Scientist: The chemical problem at this site is that it asks for two things at once. The target, the bacterial protein excinuclease ABC subunit C, offers a greasy, aromatic surface studded with arginines, and beside it a strand whose backbone can pair with a partner. A binder has to cover the first without losing register on the second. These are the sequences, each numbered along its own chain.
Target: MYYVYLIRSDAHAAQRYVGFTTDLKKRLAAHNAGKSLHTAKYRPWSLVSYHAFADKRRAQEFEHYLKSGSGKAFANKRFW
Starting binder, 84 residues: MSELSKQILEAVREHAPDASPVLRATLTLERSPADPDEEVLVVRFVDEDGETVGPSTVAKNPERAVGPAALAAKFLNLLLKGEL

In silico complex, binder last:
């Protein structure tokens, strides 16, 4: 399974991150261990949601959408 | 039908109007891939043939599953329109 996940900083609620992984447990632990440059500063992170895909291409398209201007706007309005 | 199921169906109708008449949503309890000792509510969209379309969607808090489901529905509608 291919996961697109959405996490939020516990201490800095405006800090949000969208990521892609095949191992959700390992990836979340890596963020909270400070092993990712983009997320280390705002640890700890909590999982808000994830979306599981059987097809890697579909997962990457979803991740790209969420990182686009229109996807961010939609998520800010309907999700976060 | 539960209130959560109704809210998810309403989100599908709002955000996936091009697919709304044919999509169904299923809700199942499954183990979390982030924590195998945790059960989570999984939302799946299925077509008339019973095939899963789009992602399986999970909110950490089941009471807040409508937002993640709306996000999946919006994405699915864009796929159907070729507008990704």
């Amino acid at each position: 399974m291919y996961y697109v996940y959405l996490i939020r900083s516990d201490a800095h609620a405006a800090q949000r991150y969208v990521g892609f992984t095949t191992d959700l447990k390992k990836r979340l632990a890596a963020h909270n261990a400070g092993k990712s440059l983009h997320t280390a500063k705002y640890r700890p992170w909590s999982l808000v949601s994830y979306h599981a895909f059987a097809d890697k291409r579909r997962a990457q398209e979803f991740e790209h959408y969420l990182k686009s201007g229109s996807g961010k706007a939609f998520a800010n309005k309907r999700f976060w | 039908m539960s209130e959560l199921s109704k809210q998810i169906l309403e989100a599908v109708r709002e955000h996936a109007p091009d697919a709304s008449p044919v999509l169904r949503a299923t809700l199942t309890l499954e183990r979390s891939p982030a924590d195998p000792d945790e059960e989570v509510l999984v939302v799946r969209f299925v077509d008339e043939d019973g095939e899963t379309v789009g992602p399986s969607t999970v909110a950490k808090n089941p009471e807040r599953a409508v937002g993640p489901a709306a996000l999946a529905a919006k994405f699915l509608n864009l796929l159907l329109k070729g507008e990704l």

Colleague: In the starting model, the binder's helix 2 lies over the target's Phe62, Leu66, Phe74 and Phe79, while its strand 3 pairs with the target strand around Val48 to Ala52. Glu14 on helix 1 forms a salt bridge with the target's Arg78. Keep in mind that all of this, the structures and the binding effects alike, is computed; none of it has been measured.

Scientist: Take the starting design as the baseline, then. Ala70 sits on helix 2, against the target's Phe74. What does tyrosine in place of Ala70 do?

Colleague: That mutant is less likely to bind, by the model, so the baseline stays. Tyr70 still touches Phe74 and adds Arg78, but the binder's Lys60 loses its backbone hydrogen bond with the target's Val48. Perhaps the larger side chain is hard to fit without disturbing the strand pairing.

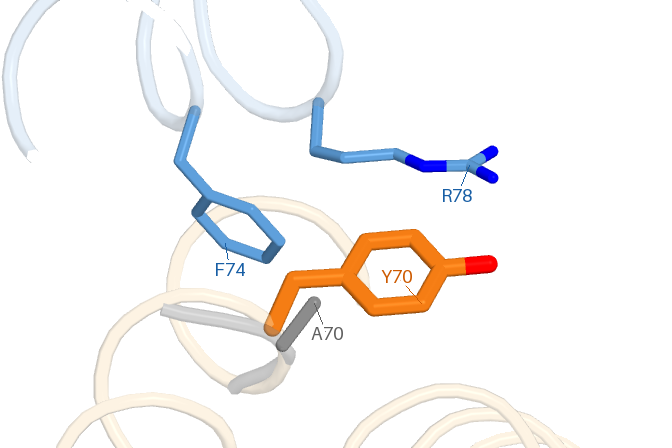
Close-up of tyrosine in place of the binder's Ala70, with the old side chain gray, the new one orange, and the target's Phe74 and Arg78 blue. The close-ups each come from a single predicted structure, whose polar contacts are dashed; the text counts only contacts that most of the models share.

Scientist: Two residues earlier on the same helix, Pro68 rests on the target's Ser49 and Phe79. What about tyrosine in place of Pro68?

Colleague: By the model, this one is much less likely to bind, and the baseline is unchanged. Tyr68 does gain something: its side chain hydrogen-bonds to the backbone of the target's Val48. Elsewhere, though, Glu14 loses its salt bridge with Arg78, His15 its contact with Arg78, and Pro55 its contact with His51. The likely cost is bulk, with one new bond not making up for several lost contacts.

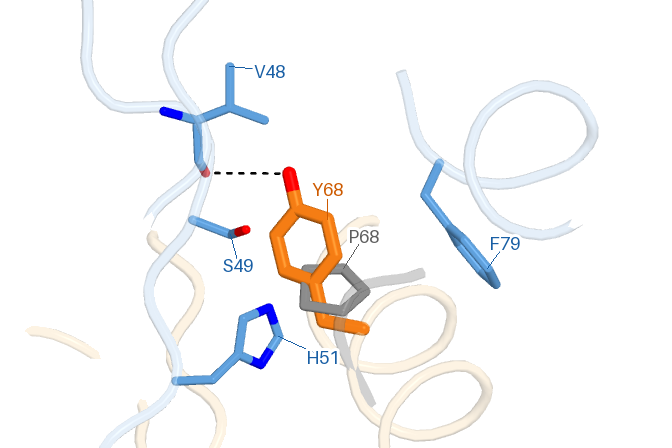
Close-up of tyrosine in place of the binder's Pro68, with the target's Val48, Ser49, His51 and Phe79.

Scientist: Now two changes together: aspartate in place of Val58, which pairs with the target's Tyr50 on strand 3, and tyrosine in place of Phe75, which touches the target's Phe53, Glu61 and Phe62 from helix 2.

Colleague: The pair is much less likely to bind, by the model, and is dropped. The mutant isn't placed reliably on the target, so there are no new contacts to read. Putting a charge where valine lay against an aromatic ring is a plausible culprit, but the two changes can't be separated here.

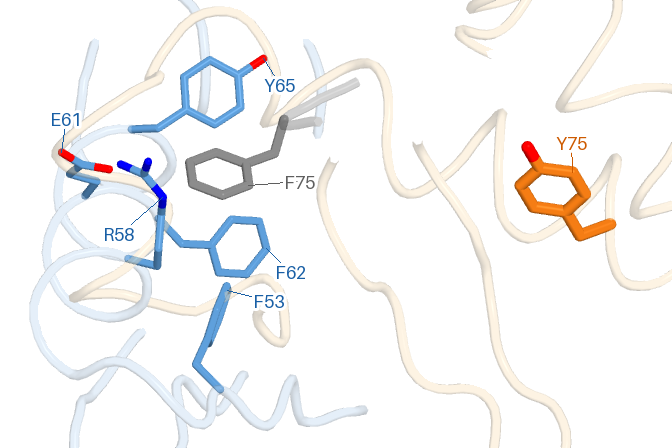
Close-up of tyrosine in place of the binder's Phe75, laid onto the earlier design's pose, with the target's Phe53, Arg58, Glu61, Phe62 and Tyr65.

Scientist: Pro55 is in the loop leading into strand 3, against the target's His51 and Phe53. Suppose we try glutamine in place of Pro55?

Colleague: Glutamine leaves the binder less likely to bind, by the model, so Pro55 stays. Gln55 gives up His51 and Phe53 and pairs through its backbone with the target's Ala52 instead. That displaces Ser56, which had held the same backbone bond. A polar side chain is probably a poorer match for Phe53 than proline's nonpolar ring.

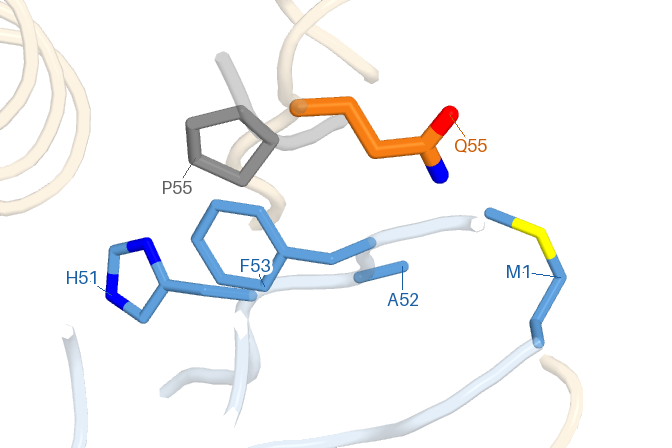
Close-up of glutamine in place of the binder's Pro55, with the target's Met1, His51, Ala52 and Phe53.

Scientist: Pro33 is in another loop, touching the target's Tyr3 and Tyr50. What follows from methionine in place of Pro33?

Colleague: The model makes this mutant more likely to bind, and it becomes the baseline. The contacts don't explain why: Met33 holds no steady contact with the target in this model, so the proline's two tyrosine contacts are gone. The one gain is that the binder's Leu71 now reaches the target's Leu6.

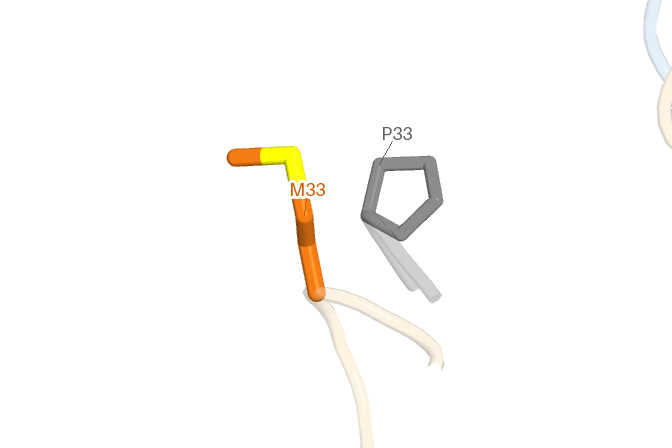
Close-up of methionine in place of the binder's Pro33, with the old binder laid onto the new pose and no target residue close enough to be drawn.

Scientist: With Met33 in the baseline, look at Ala59 on strand 3, which only grazes the target's Val48 and Ser49. What about lysine in place of Ala59?

Colleague: Much less likely to bind, by the model; Ala59 is kept. The lysine side chain reaches the backbone of Val48 and lies against that residue. Meanwhile its neighbor Lys60 loses its own backbone bond with Val48 and its contact with the target's Leu47. The long side chain seems to gain its contact at the expense of the strand pairing.

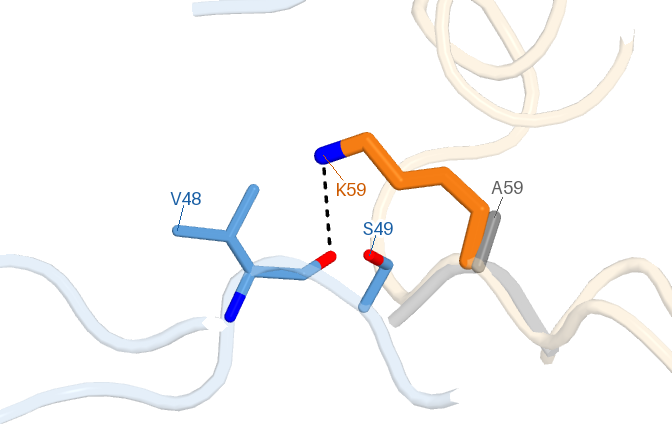
Close-up of lysine in place of the binder's Ala59, with the target's Val48 and Ser49.

Scientist: Leu71 looks central. From helix 2 it touches the target's Leu6, Phe62, Leu66, Phe74 and Phe79. Would phenylalanine in place of Leu71 suit that surface?

Colleague: It comes out less likely to bind, by the model, and the baseline holds. Phe71 adds contacts with the target's Tyr65 and Gly71 but loses Leu6. Met33 even gains a backbone hydrogen bond to Tyr50. The contact list alone would not have predicted a loss; perhaps the ring is simply too large for the space leucine fills.

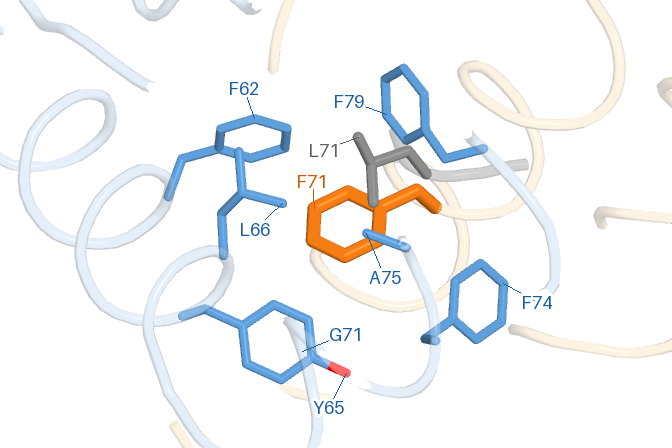
Close-up of phenylalanine in place of the binder's Leu71, with the target's Phe62, Tyr65, Leu66, Gly71, Phe74, Ala75 and Phe79.

Scientist: Another pair: aspartate in place of Pro55, and lysine in place of Arg64, a helix 2 residue close to the target's Arg8, which carries the same charge.

Colleague: Together they are much less likely to bind, by the model, and neither is kept. No reliable placement comes out, so contacts can't be compared. Aspartate would put a charge where proline met His51 and Phe53, which may hurt, while lysine leaves the like charges near Arg8 in place. How much each change contributes is unknown.

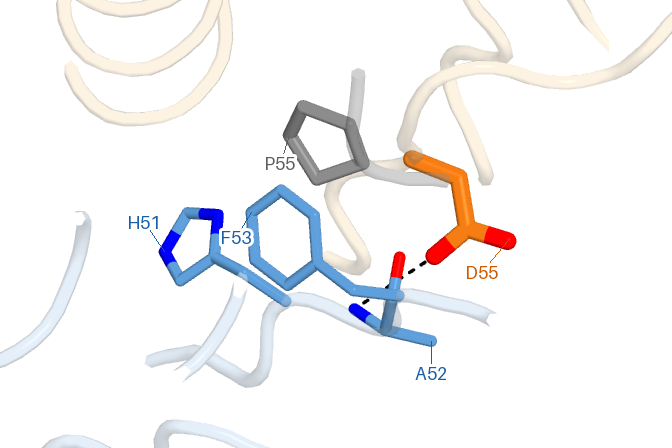
Close-up of aspartate in place of the binder's Pro55, with the target's His51, Ala52 and Phe53.

Scientist: Back to Leu71, this time with a flexible side chain rather than a ring: methionine in place of Leu71?

Colleague: The swap makes binding less likely, by the model, so leucine remains. Met71 keeps Leu6, Leu66, Phe74 and Phe79 on the target but loses Phe62. The loss on paper is small. Leucine's compact, branched shape may suit this pocket better than either a ring or a longer chain.

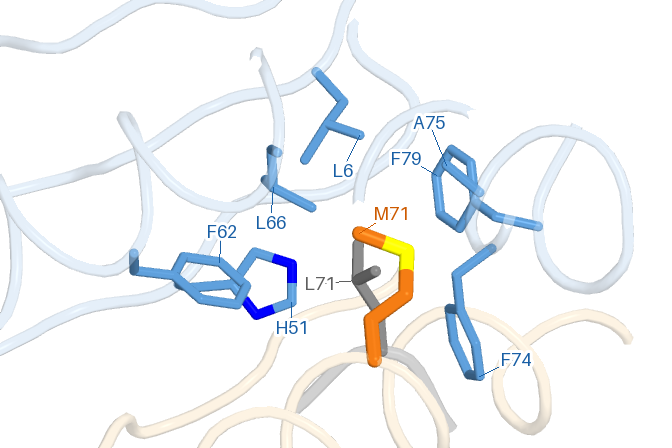
Close-up of methionine in place of the binder's Leu71, with the target's Leu6, His51, Phe62, Leu66, Phe74, Ala75 and Phe79.

Scientist: Arg64 still faces a like charge on the target's Arg8. What if the charge goes altogether, with phenylalanine in place of Arg64?

Colleague: Without the arginine the design is less likely to bind, by the model, and the baseline stands. Phe64 finds no steady partner on the target. The Glu14 salt bridge with Arg78 disappears, as do His15's contact with Arg78 and Leu71's with Leu6. Relieving the repulsion evidently doesn't pay for itself, perhaps because a greasy ring with nothing to cover gains little.

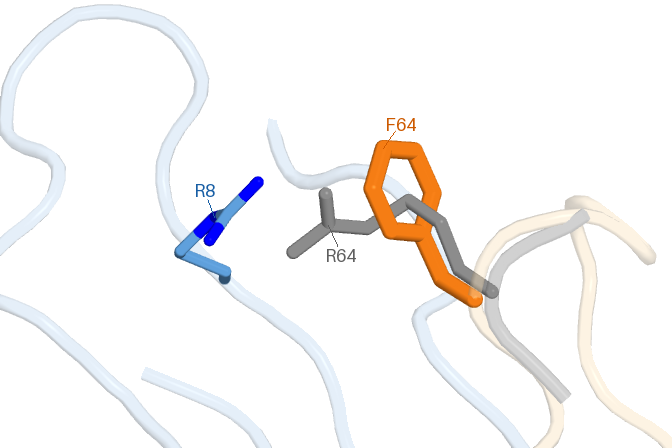
Close-up of phenylalanine in place of the binder's Arg64, with the target's Arg8.

Scientist: Next, two changes at once: asparagine in place of Thr57, which hydrogen-bonds to the target's His51 from strand 3, and tryptophan in place of Phe75 on helix 2.

Colleague: This double mutant is more likely to bind, by the model, and is the new baseline. Asn57 keeps the contact and hydrogen bond with His51. Trp75 holds Phe53 and Phe62, gives up Glu61, and adds the target's Arg58 and Tyr65. Met33 now touches Tyr3 and Tyr50, with a backbone bond to Tyr50. The wider aromatic surface of tryptophan is a reasonable explanation, though the two changes were never tested apart.

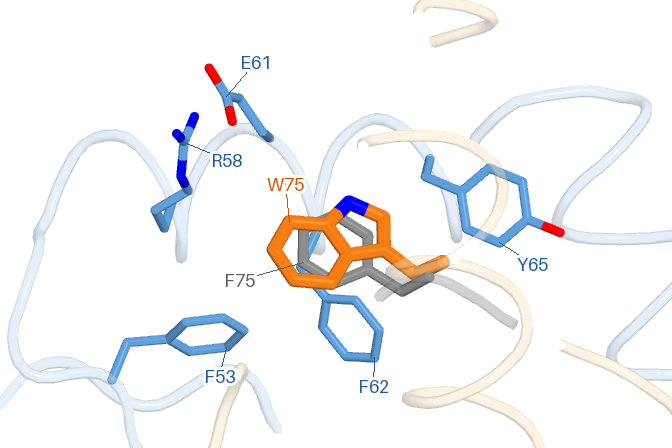
Close-up of tryptophan in place of the binder's Phe75, with the target's Phe53, Arg58, Glu61, Phe62 and Tyr65.

Scientist: So the baseline now carries Met33, Asn57 and Trp75. Gly67, on helix 2, just brushes the target's Arg78 and Phe79. How does leucine in place of Gly67 fare?

Colleague: Far worse: it is much less likely to bind, by the model, and Gly67 stays. Leu67 does settle against Phe79, and Leu71 picks up Phe62, but His15 loses Arg78. Glycine has no side chain, so the probable problem is bulk in a tight spot.

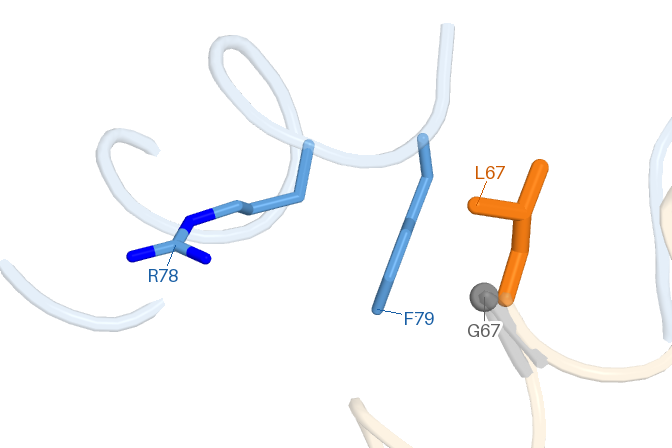
Close-up of leucine in place of the binder's Gly67, with the target's Arg78 and Phe79.

Scientist: At the binder's C-terminal end, Leu84 touches the target's Tyr65. What about phenylalanine in place of Leu84?

Colleague: Phenylalanine here is less likely to bind, by the model, and isn't carried forward. Phe84 keeps Tyr65 and adds the target's Glu61, so the contacts, if anything, point the other way. They don't explain the result.

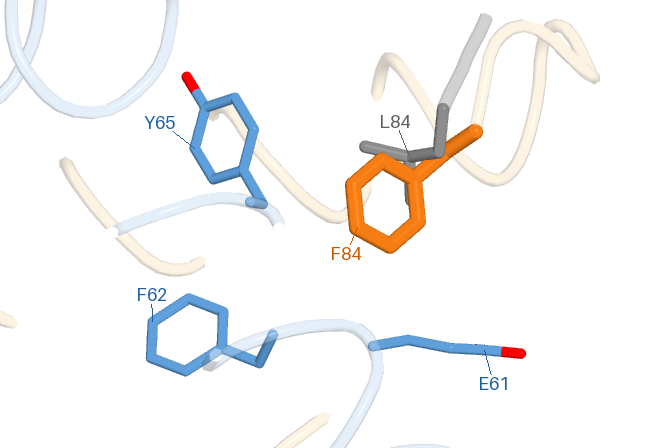
Close-up of phenylalanine in place of the binder's Leu84, with the target's Glu61, Phe62 and Tyr65.

Scientist: Consider tyrosine at two places: in place of Pro55 in the loop, and in place of Leu78, which sits on the target's Tyr65 from helix 2.

Colleague: By the model, the double mutant is much less likely to bind, and the baseline is untouched. Once more the complex can't be placed with confidence. Two bulky rings replacing smaller nonpolar side chains may be too much to fit, but which one matters more stays open.

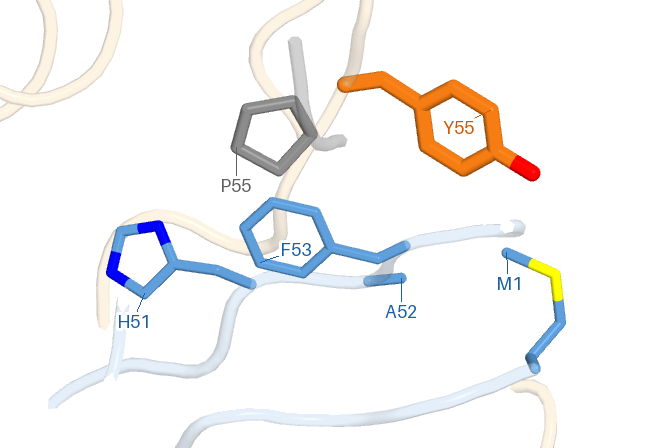
Close-up of tyrosine in place of the binder's Pro55, laid onto the earlier design's pose, with the target's Met1, His51, Ala52 and Phe53.

Scientist: Return to Pro68, against Ser49 and Phe79, but go smaller: alanine in place of Pro68?

Colleague: Alanine is more likely to bind, by the model, and joins the baseline. Ala68 itself only skims the target's Ser49, His51 and Phe79. Arg64, one turn away, now lies along Val48 and Phe79. There is a price, since Lys60 loses its backbone bond with Val48. A smaller residue may leave room for the arginine to lie down on the target.

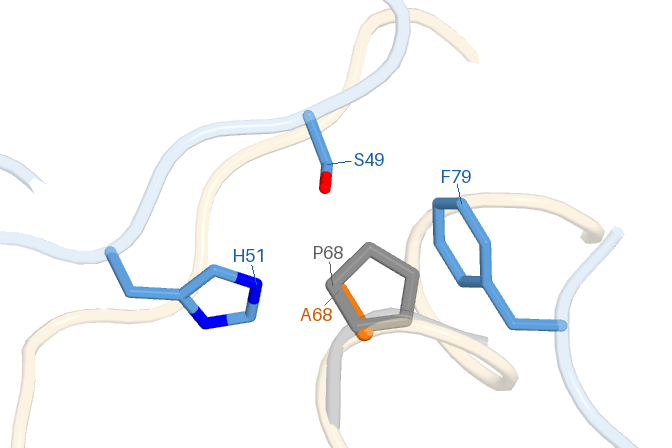
Close-up of alanine in place of the binder's Pro68, with the target's Ser49, His51 and Phe79.

Scientist: Val43, on strand 2, has no steady contact with the target. Does alanine in place of Val43 matter?

Colleague: Hardly: it is about as likely to bind, by the model, so the baseline keeps valine. Neither side chain meets the target, which fits the flat result.

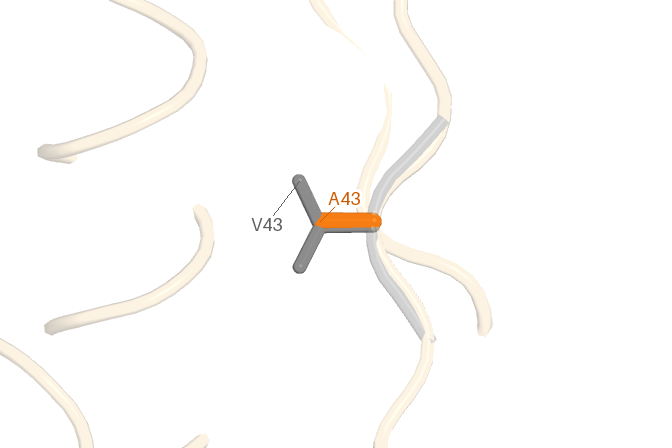
Close-up of alanine in place of the binder's Val43, with no target residue close enough to be drawn.

Scientist: And arginine in place of Pro55, still against His51 and Phe53?

Colleague: The arginine mutant is much less likely to bind, by the model, and proline stays. The complex again lacks a dependable placement. This change was made alone, so the fault lies at position 55: a long, charged side chain probably can't replace a compact nonpolar one.

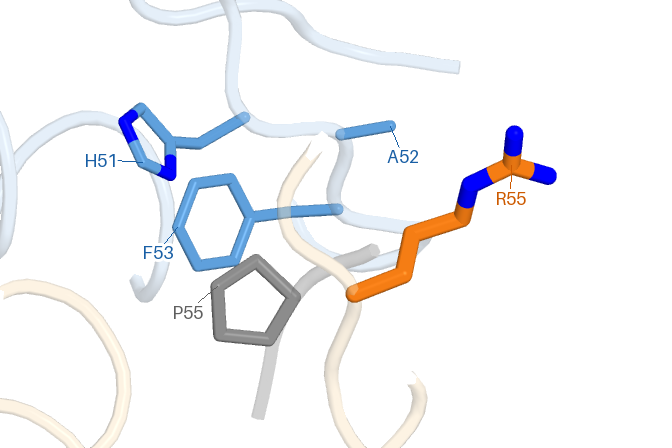
Close-up of arginine in place of the binder's Pro55, with the target's His51, Ala52 and Phe53.

Scientist: Which design does that leave on top?

Colleague: The baseline with Met33, Asn57, Ala68 and Trp75, which is much more likely to bind than the starting design, by the model.
Final binder: MSELSKQILEAVREHAPDASPVLRATLTLERSMADPDEEVLVVRFVDEDGETVGPSNVAKNPERAVGAAALAAKWLNLLLKGEL

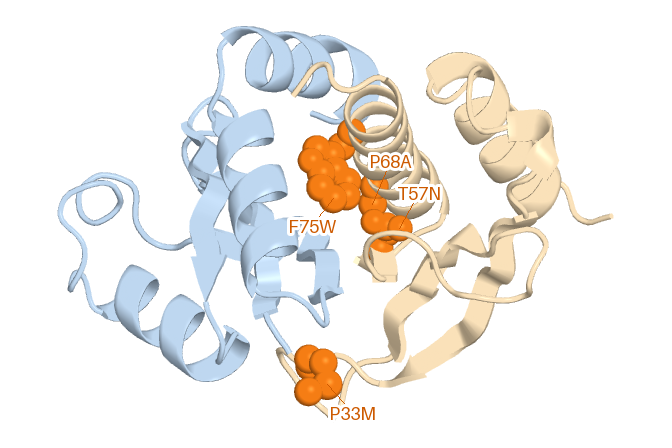
The whole final complex, with the target pale blue, the binder pale orange, and the side chains that differ from the start shown as orange spheres.

Scientist: What does this target want from a binder, then?

Colleague: The predictions favor a nonpolar helix 2 over the aromatic patch. Leucine is preferred at 71, where both phenylalanine and methionine do worse. A broad aromatic is favored at 75, with the doubt that tryptophan arrived alongside Asn57. Leucine also beats phenylalanine at 84.

Scientist: And where the chains run close?

Colleague: Keep side chains small: alanine at 59, 68 and 70, and glycine at 67. Every larger replacement tried there scores worse, even when it makes new contacts. Strand 3 should keep its backbone pairing with the target's Tyr50 and Ala52, and a residue at 57 that can hydrogen-bond to His51. Position 55 wants proline; glutamine and arginine each fail alone, and aspartate and tyrosine fail in pairs.

Scientist: What about charge?

Colleague: Glu14 suits the target's Arg78, though it was never varied. Arg64 is worth keeping despite Arg8 nearby, because in the final model it lies on Val48 and Phe79 and hydrogen-bonds to the backbone of Phe79. Methionine is favored at 33, for reasons the contacts leave unclear. Above all, avoid judging a change by the contacts it adds: several mutants gain some and are still predicted to bind less well.